Biochemist: The target is a GIY-YIG domain-containing protein from the Parcubacteria group, possibly just one domain of it, and the binder is a nanobody. What surface does the nanobody cover?

The target sequence: MYYYVYILHCQKDNSLYVGYTADLKTRIQYHRAGKTRTTRIRGPIQLIYAESYINETDARQRERFLKSGRGREVFKKQIQNTLAGIV

The starting nanobody: EVQLVESGGGLVQTGGSLRLSCTASGSISDLGFMGWYRQVPGTQYELVAGIISNGDTDYEDSVKGRFTISRDNAKNTLYLQMNSLKPEDTGMYYCAGENALTFLLSWGQGTQVTVSS

Modelled complex:
């Protein structure tokens, strides 16, 4: 069973949302349908990145890192070409 | 890539009804999210109504009780029934469908809805 850490680009404020789920297909559908308050108010979303882990604790640790200020800066460099294409 | 074609737009008086259709080039059973977006001049796109693969629906607050989204898998068609139309519903309406494996959205070219007072 896989656990996912994913990144959404939110169009209204041009922000990145970090999420965690064991069911990526269903979770992304919920975001697109506006059923998640945090991303509903930040406009249409686009899935721009996902990682998968077989261990839930490793996925949770990665989620916490990517939500940190340091983690966000490191990640923006990691996917700088993806981010440049969104502008 | 699935192709989506909208139809059913037009000019209607306040209080009137329209039914939008969106026909897909492939099976809509393979899609995840499907939805109707609209763009009012001078604004960003907004989600009007969505339906996900398990059949759950959601609506923008301003259209709840007036609009109904539905799909017919046998006809590969998504519908938006729009009742009690208001001038503020005027805009270009787009059908969108998510590929459940790639998470990419396909968009139609849009159909104009104009509600006169």
């Amino acid at each position: 069973m896989y656990y996912y850490v994913y990144i959404l680009h939110c169009q209204k404020d041009n922000s990145l949302y970090v999420g965690y789920t064991a069911d990526l297909k269903t979770r992304i559908q919920y975001h697109r349908a506006g059923k998640t308050r945090t991303t509903r108010i930040r406009g249409p979303i686009q899935l721009i990145y996902a990682e998968s882990y077989i261990n839930e604790t490793d996925a949770r640790q990665r989620e916490r890192f990517l939500k940190s200020g340091r983690g966000r800066e490191v990640f923006k460099k990691q996917i700088q070409n993806t981010l440049a294409g969104i502008v | 890539e699935v192709q989506l074609v909208e139809s059913g737009g037009g000019l209607v008086q306040t209080g009137g009804s329209l039914r939008l259709s969106c026909t897909a080039s492939g099976s809509i059973s393979d899609l995840g999210f499907m939805g109707w977006y609209r763009q009012v001049p001078g604004t960003q796109y907004e989600l009007v109504a969505g339906i996900i693969s398990n059949g759950d629906t959601d609506y923008e607050d301003s259209v709840k009780g007036r609009f109904t989204i539905s799909r017919d898998n046998a006809k590969n068609t998504l519908y938006l029934q729009m009742n009690s139309l208001k001038p503020e519903d005027t805009g270009m309406y787009y059908c969108a469908g998510e590929n459940a494996l790639t998470f990419l959205l396909s968009w139609g070219q849009g159909t104009q809805v104009t509600v006169s007072s």

Structural biologist: Mainly one helix, from the target's Leu24 to Ala33, with Lys35 and Arg40 beyond it and Leu47 on a strand. It mixes hydrophobic side chains with positive charges. Numbering runs sequentially along each chain, without an antibody scheme. All structures and binding changes here are computed, not measured.

Biochemist: The starting nanobody is our parent sequence. Do G32A and L105I weaken its binding?

Structural biologist: Yes, the prediction is much weaker, with no reliable pose. In the parent, Gly32 in CDR1 only grazes the target's Gln29, while Leu105 in CDR3 rests against its Arg32. A new methyl group or a shifted branch might disturb that fit, but the two cannot be separated. The parent stays.

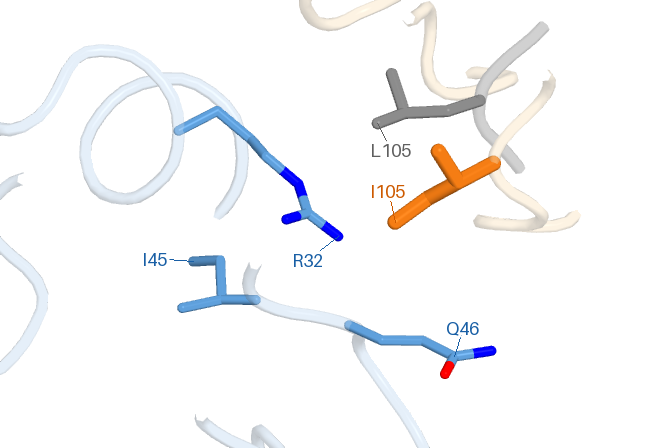
L105I near the target's Arg32, Ile45 and Gln46, with old side chains gray, new ones orange and target residues blue. These views use one predicted model apiece and draw its polar contacts as dashes; some don't hold up in repeat predictions, and the text doesn't count them.

Biochemist: What do D58N and L101D do to the strength of the complex?

Structural biologist: They are predicted to strengthen it. In CDR2, Asp58 forms a salt bridge with the target's Arg40; Asn58 instead hydrogen-bonds to the backbone of Ala33 and Gly34, and still lies against Lys35. In CDR3, Leu101 hardly reaches the target's Lys25, whereas Asp101 forms a salt bridge with it. The new polar contacts may outweigh the lost ones, which include the binder's Asp61 bridge to Arg40. Both changes enter the parent sequence.

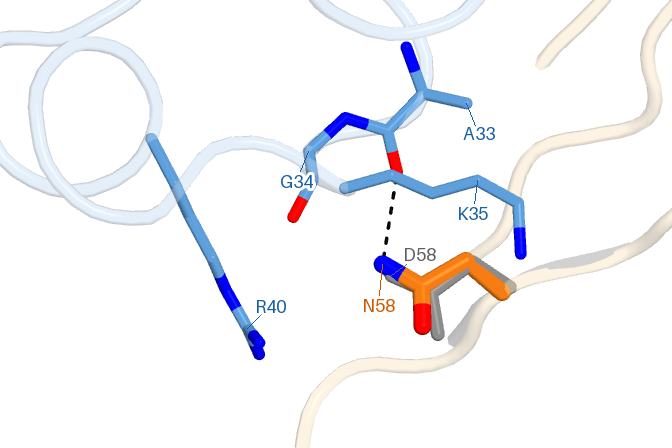
D58N with the target's Ala33, Gly34, Lys35 and Arg40.

Biochemist: Predict the consequence of F103L and L105Q for target engagement.

Structural biologist: Probably far weaker engagement, and no dependable pose emerges. The parent's Phe103, in CDR3, nestles against the target's Leu24, Lys25, Ile28 and Leu47. Leucine may fill that largely hydrophobic patch less well, while glutamine makes the binder's contact with Arg32 more polar. Neither change is kept.

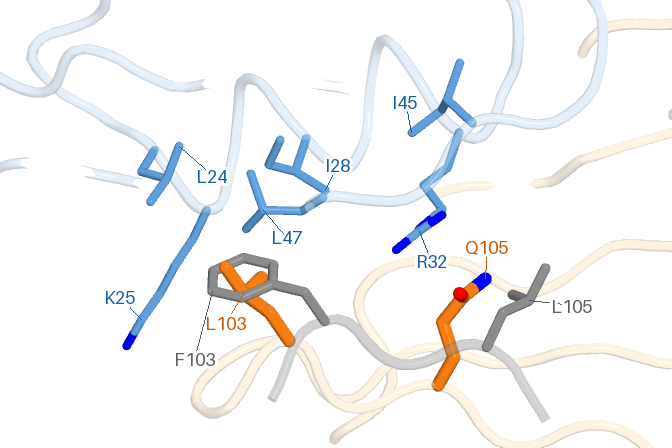
F103L and L105Q among the target's Leu24, Lys25, Ile28, Arg32 and Leu47.

Biochemist: Do G32S and I52S hurt binding?

Structural biologist: Yes, badly, according to the prediction, which cannot place the nanobody with confidence. The parent's Ile52, in CDR2, leans on the target's Gln29 and Tyr30. Serine offers much less nonpolar surface there, and Ser32 may add little to glycine's glancing contact with Gln29. Both are dropped.

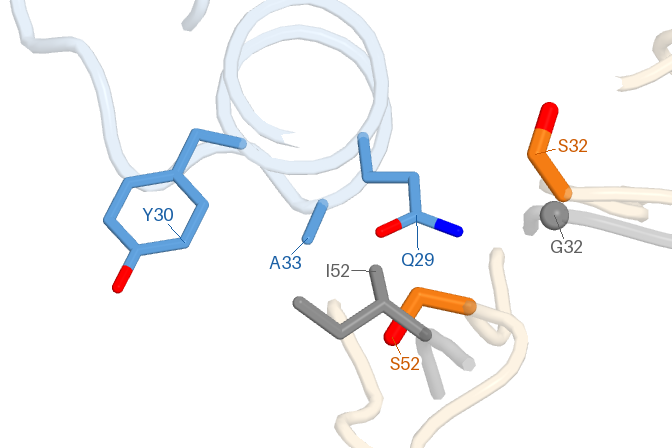
I52S and G32S beside the target's Gln29, Tyr30 and Ala33.

Biochemist: Compare the I52H and A100N candidate with the parent sequence. Which binds more tightly?

Structural biologist: The parent, by a wide predicted margin; the candidate's pose is uncertain. Histidine puts a polar ring where the binder's Ile52 meets the target's Gln29 and Tyr30, which could spoil the fit. Ala100 in CDR3 only brushes the target's Lys25, so its contacts explain little.

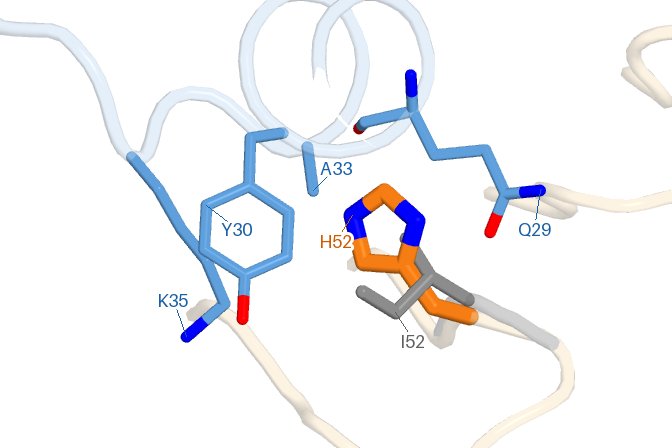
I52H, overlaid on the parent's pose, near the target's Gln29, Tyr30, Ala33 and Lys35.

Biochemist: Do F33L and S53N weaken binding?

Structural biologist: Yes, sharply in the model, leaving no trustworthy pose. The parent's Phe33, in CDR1, covers the target's Arg32 and Ala33, and Ser53 in CDR2 hydrogen-bonds to Gln29 through both backbone and side chain. Losing the flat ring or lengthening the polar side chain could each be costly. The parent stands.

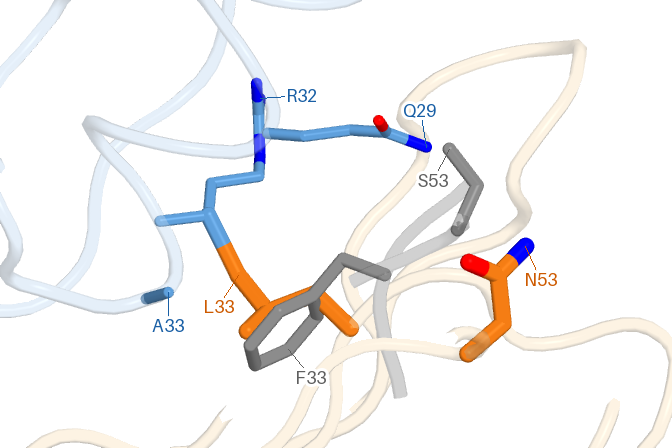
F33L and S53N against the target's Gln29, Arg32 and Ala33.

Biochemist: What do D56S and L105Y do to the strength of the complex?

Structural biologist: They are expected to weaken it greatly, and its arrangement becomes uncertain. The parent's Asp56, in CDR2, just skims the target's Tyr30 and Lys35, though its charge may still suit this basic surface. Tyrosine may also be too bulky where Leu105 meets the target's Arg32. Neither carries forward.

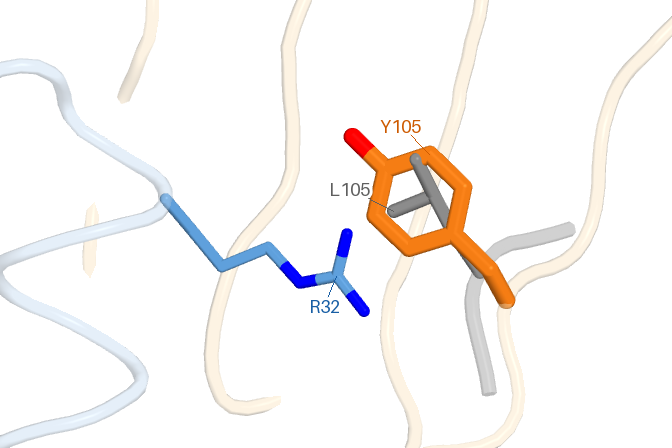
L105Y next to the target's Arg32.

Biochemist: Predict the consequence of G32M and I52T for target engagement.

Structural biologist: Probably stronger engagement. Where glycine scarcely touches Gln29, the binder's Met32 lies across the target's Lys25, Ile28 and Gln29, and its backbone hydrogen-bonds to Gln29. A flexible, nonpolar chain plausibly suits that helix face. Thr52 keeps isoleucine's branched shape and its Gln29 contact, exchanging Tyr30 for Ala33.

Elsewhere, the binder's Asp56 gains a salt bridge to Lys35, its Asn58 bonds to the backbone of Arg32, and its Gln44 to that of Gln11. Its Phe33 and Leu47 lose touch with Ala33, and Gln44 with Lys12. The credit belongs to the pair, and both join the parent sequence.

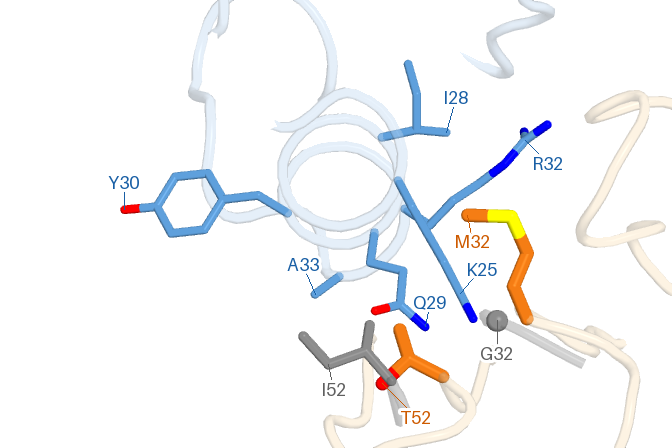
I52T and G32M along the target's Lys25, Ile28, Gln29, Tyr30, Arg32 and Ala33.

Biochemist: Do F33Y and N54Y hurt binding?

Structural biologist: Yes, the predicted loss is large. Like phenylalanine, the binder's Tyr33 rests on the target's Arg32, and it adds contact with Ala33 and hydrogen bonds to Gln29 and the Arg32 backbone. In CDR2, Asn54 only grazes Gln29, whereas Tyr54 touches and hydrogen-bonds to the target's Thr26. The binder's Ser53 and Phe103 gain backbone bonds too.

However, its Met32 loses Ile28 and the backbone bond to Gln29, and Thr52 loses Ala33. Perhaps that snug fit is worth more than the additions, though the contacts do not fully explain the drop. The parent stays.

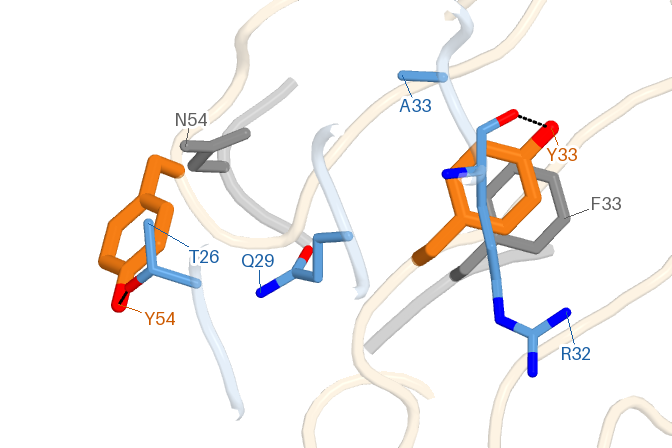
F33Y and N54Y with the target's Thr26, Gln29, Arg32 and Ala33.

Biochemist: Which binds more tightly, the candidate with F33D and F103S or the parent sequence?

Structural biologist: The parent is predicted to be far tighter, and the candidate has no convincing pose. Two binder rings disappear: Phe33 from the target's Arg32, and Phe103 from the patch around Leu24, Ile28 and Leu47. Small polar side chains probably cannot replace that packing, even though aspartate could attract arginine.

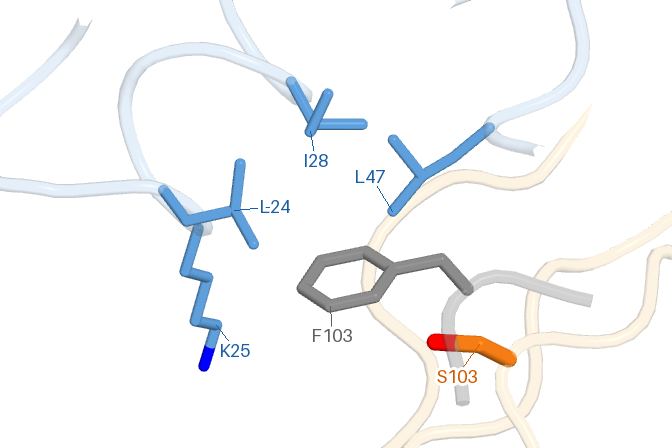
F103S, overlaid on the parent's pose, facing the target's Leu24, Lys25, Ile28 and Leu47.

Biochemist: Do F103V and L104F weaken binding?

Structural biologist: Yes, severely in the prediction, with no settled pose. Valine is hydrophobic but may be too short to span the patch that the parent's Phe103 covers. Leu104 only brushes the target's Gln46, and a ring at that neighboring position evidently fails to compensate. Both are discarded.

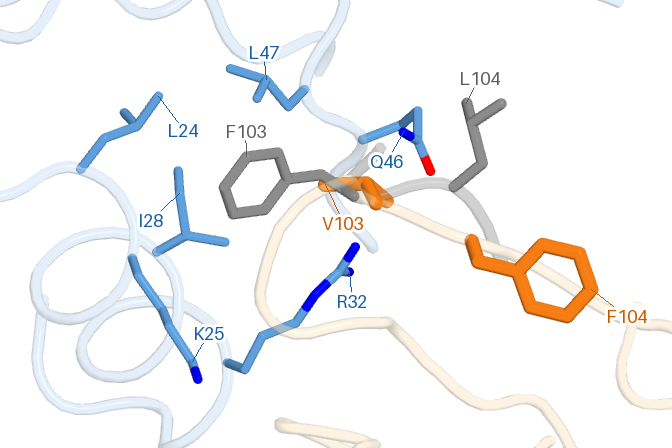
F103V and L104F, overlaid on the parent's pose, near the target's Leu24, Ile28, Gln46 and Leu47.

Biochemist: What do M32F and A100M do to the strength of the complex?

Structural biologist: Computed binding falls steeply, and the pose is unreliable. A rigid ring may not follow the target's Lys25, Ile28 and Gln29 as the parent's Met32 does. Alternatively, methionine could crowd the spot where Ala100 just reaches Lys25. The parent is retained.

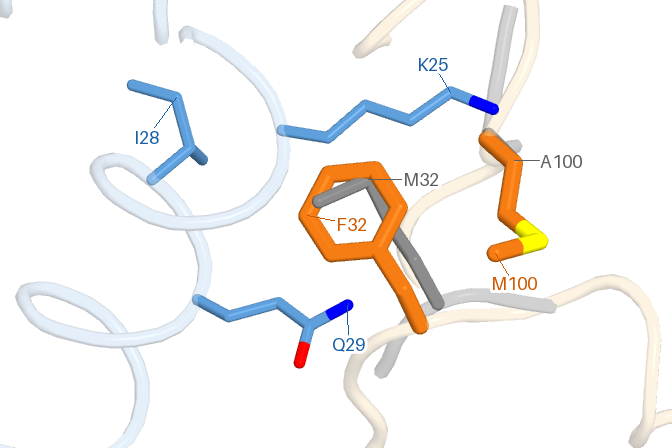
M32F and A100M beside the target's Lys25, Ile28 and Gln29.

Biochemist: Predict the consequence of N58D and E98M for target engagement.

Structural biologist: Probably much weaker engagement, without a credible pose. The parent's Asn58 touches the target's Ala33 and hydrogen-bonds to Arg40 and the Arg32 backbone; aspartate cannot donate such a backbone bond. Methionine cannot make the salt bridge from Glu98, in CDR3, to the target's Arg32. Since the starting nanobody docks with Asp58, I suspect the lost bridge, but cannot isolate it. Neither is adopted.

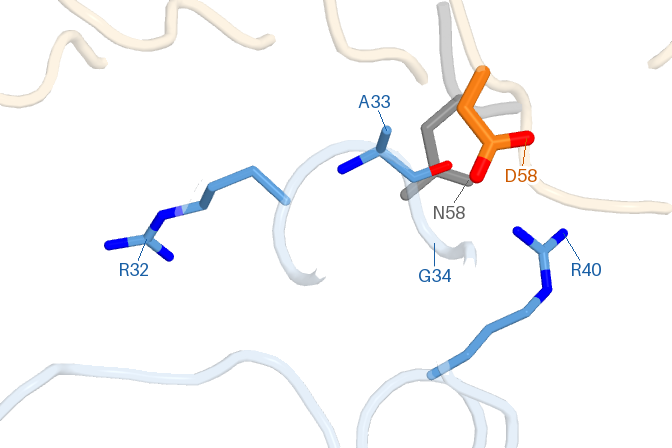
N58D, overlaid on the parent's pose, with the target's Arg32, Ala33, Gly34 and Arg40.

Biochemist: Do E98S and F103Y hurt binding?

Structural biologist: Yes, heavily in the model, and the placement is doubtful. Serine removes the binder's Glu98 charge from the target's Arg32. Tyrosine keeps the ring at position 103 but may push a hydroxyl into the nonpolar surroundings of Leu24, Ile28 and Leu47. Either could be responsible, and the parent stays.

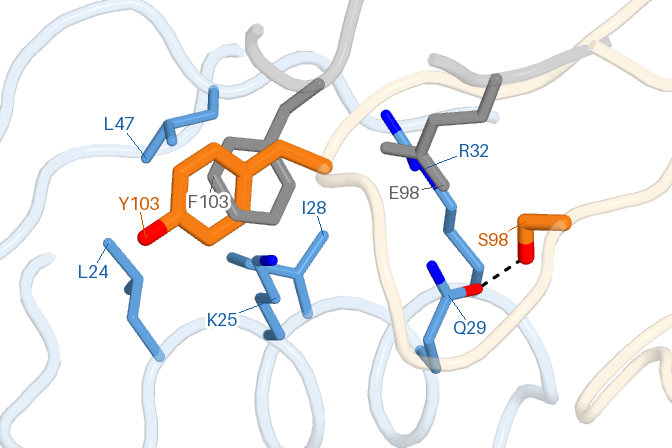
F103Y and E98S near the target's Leu24, Lys25, Ile28, Arg32 and Leu47.

Biochemist: Compare the N58S and L105D candidate with the parent sequence. Which is tighter?

Structural biologist: The parent, by far, in the prediction; the candidate finds no firm pose. Serine may be too short to reach both the target's Arg32 backbone and Arg40, as Asn58 does. The parent's Leu105 now only skims Arg32 and Gln46, so its contacts say little about aspartate there.

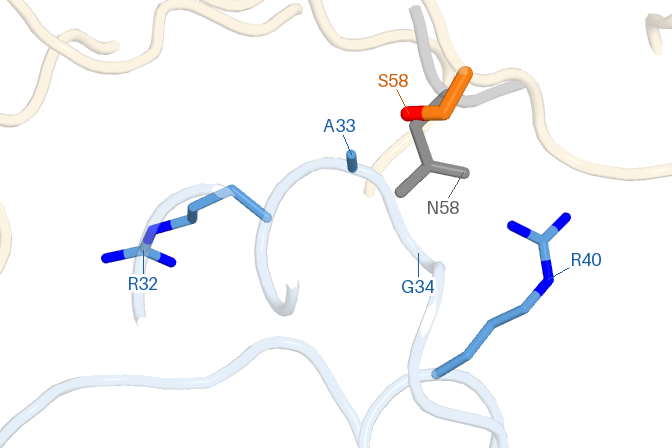
N58S, overlaid on the parent's pose, beside the target's Arg32, Ala33, Gly34 and Arg40.

Biochemist: Do M32G and F33P weaken binding?

Structural biologist: Yes, a large loss is predicted, with no secure pose. Glycine removes the binder side chain covering the target's Lys25, Ile28 and Gln29. Proline takes the ring off Arg32 and may reshape CDR1. Both are rejected.

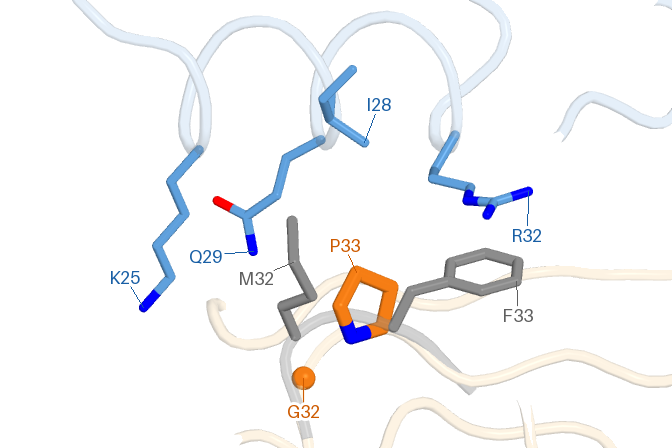
F33P and M32G facing the target's Lys25, Ile28, Gln29 and Arg32.

Biochemist: Which design comes out best overall?

Structural biologist: The one carrying G32M, I52T, D58N and L101D. It is predicted to bind far better than the start, with moderate confidence in its interface.

Its sequence: EVQLVESGGGLVQTGGSLRLSCTASGSISDLMFMGWYRQVPGTQYELVAGITSNGDTNYEDSVKGRFTISRDNAKNTLYLQMNSLKPEDTGMYYCAGENADTFLLSWGQGTQVTVSS

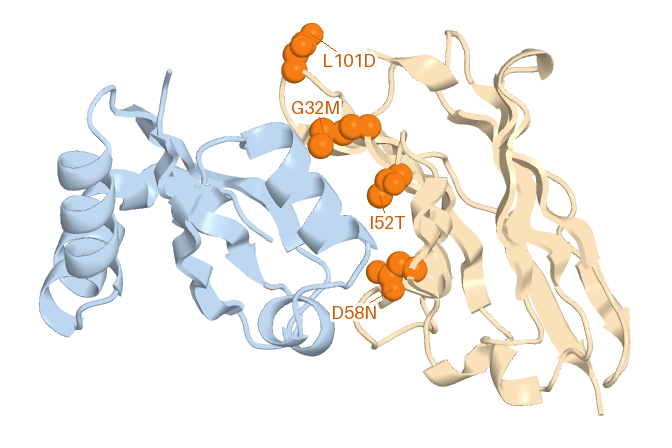
The whole final complex, with the target pale blue, the binder pale orange and side chains differing from the start as orange spheres.

Biochemist: So what does this target want from a binder?

Structural biologist: The predictions favor nonpolar packing along the helix: the binder's Phe103 on the target's Leu24, Lys25, Ile28 and Leu47, flexible Met32 across Lys25, Ile28 and Gln29, and Phe33 on Arg32. Compact Thr52 and Ser53 suit Gln29, while Asn58 links the Arg32 backbone and Arg40.

They also favor acids facing basic target residues: Glu98 to Arg32, Asp56 to Lys35 and Asp61 to Arg40, a bridge present again in this design. Asp101's bridge to Lys25 is no longer evident, so its role is less certain. In the framework, the binder's Tyr37 meets Pro44, and its Gln44 and Tyr45 bond to Gln11, while its Lys64 sits near the like-charged Arg40.

The predictions argue against replacing Phe33, Phe103 or Leu105, neutralizing Glu98, or adding hydrogen bonds at the expense of Met32's packing. Because every candidate carries two changes, each single-position preference remains an inference.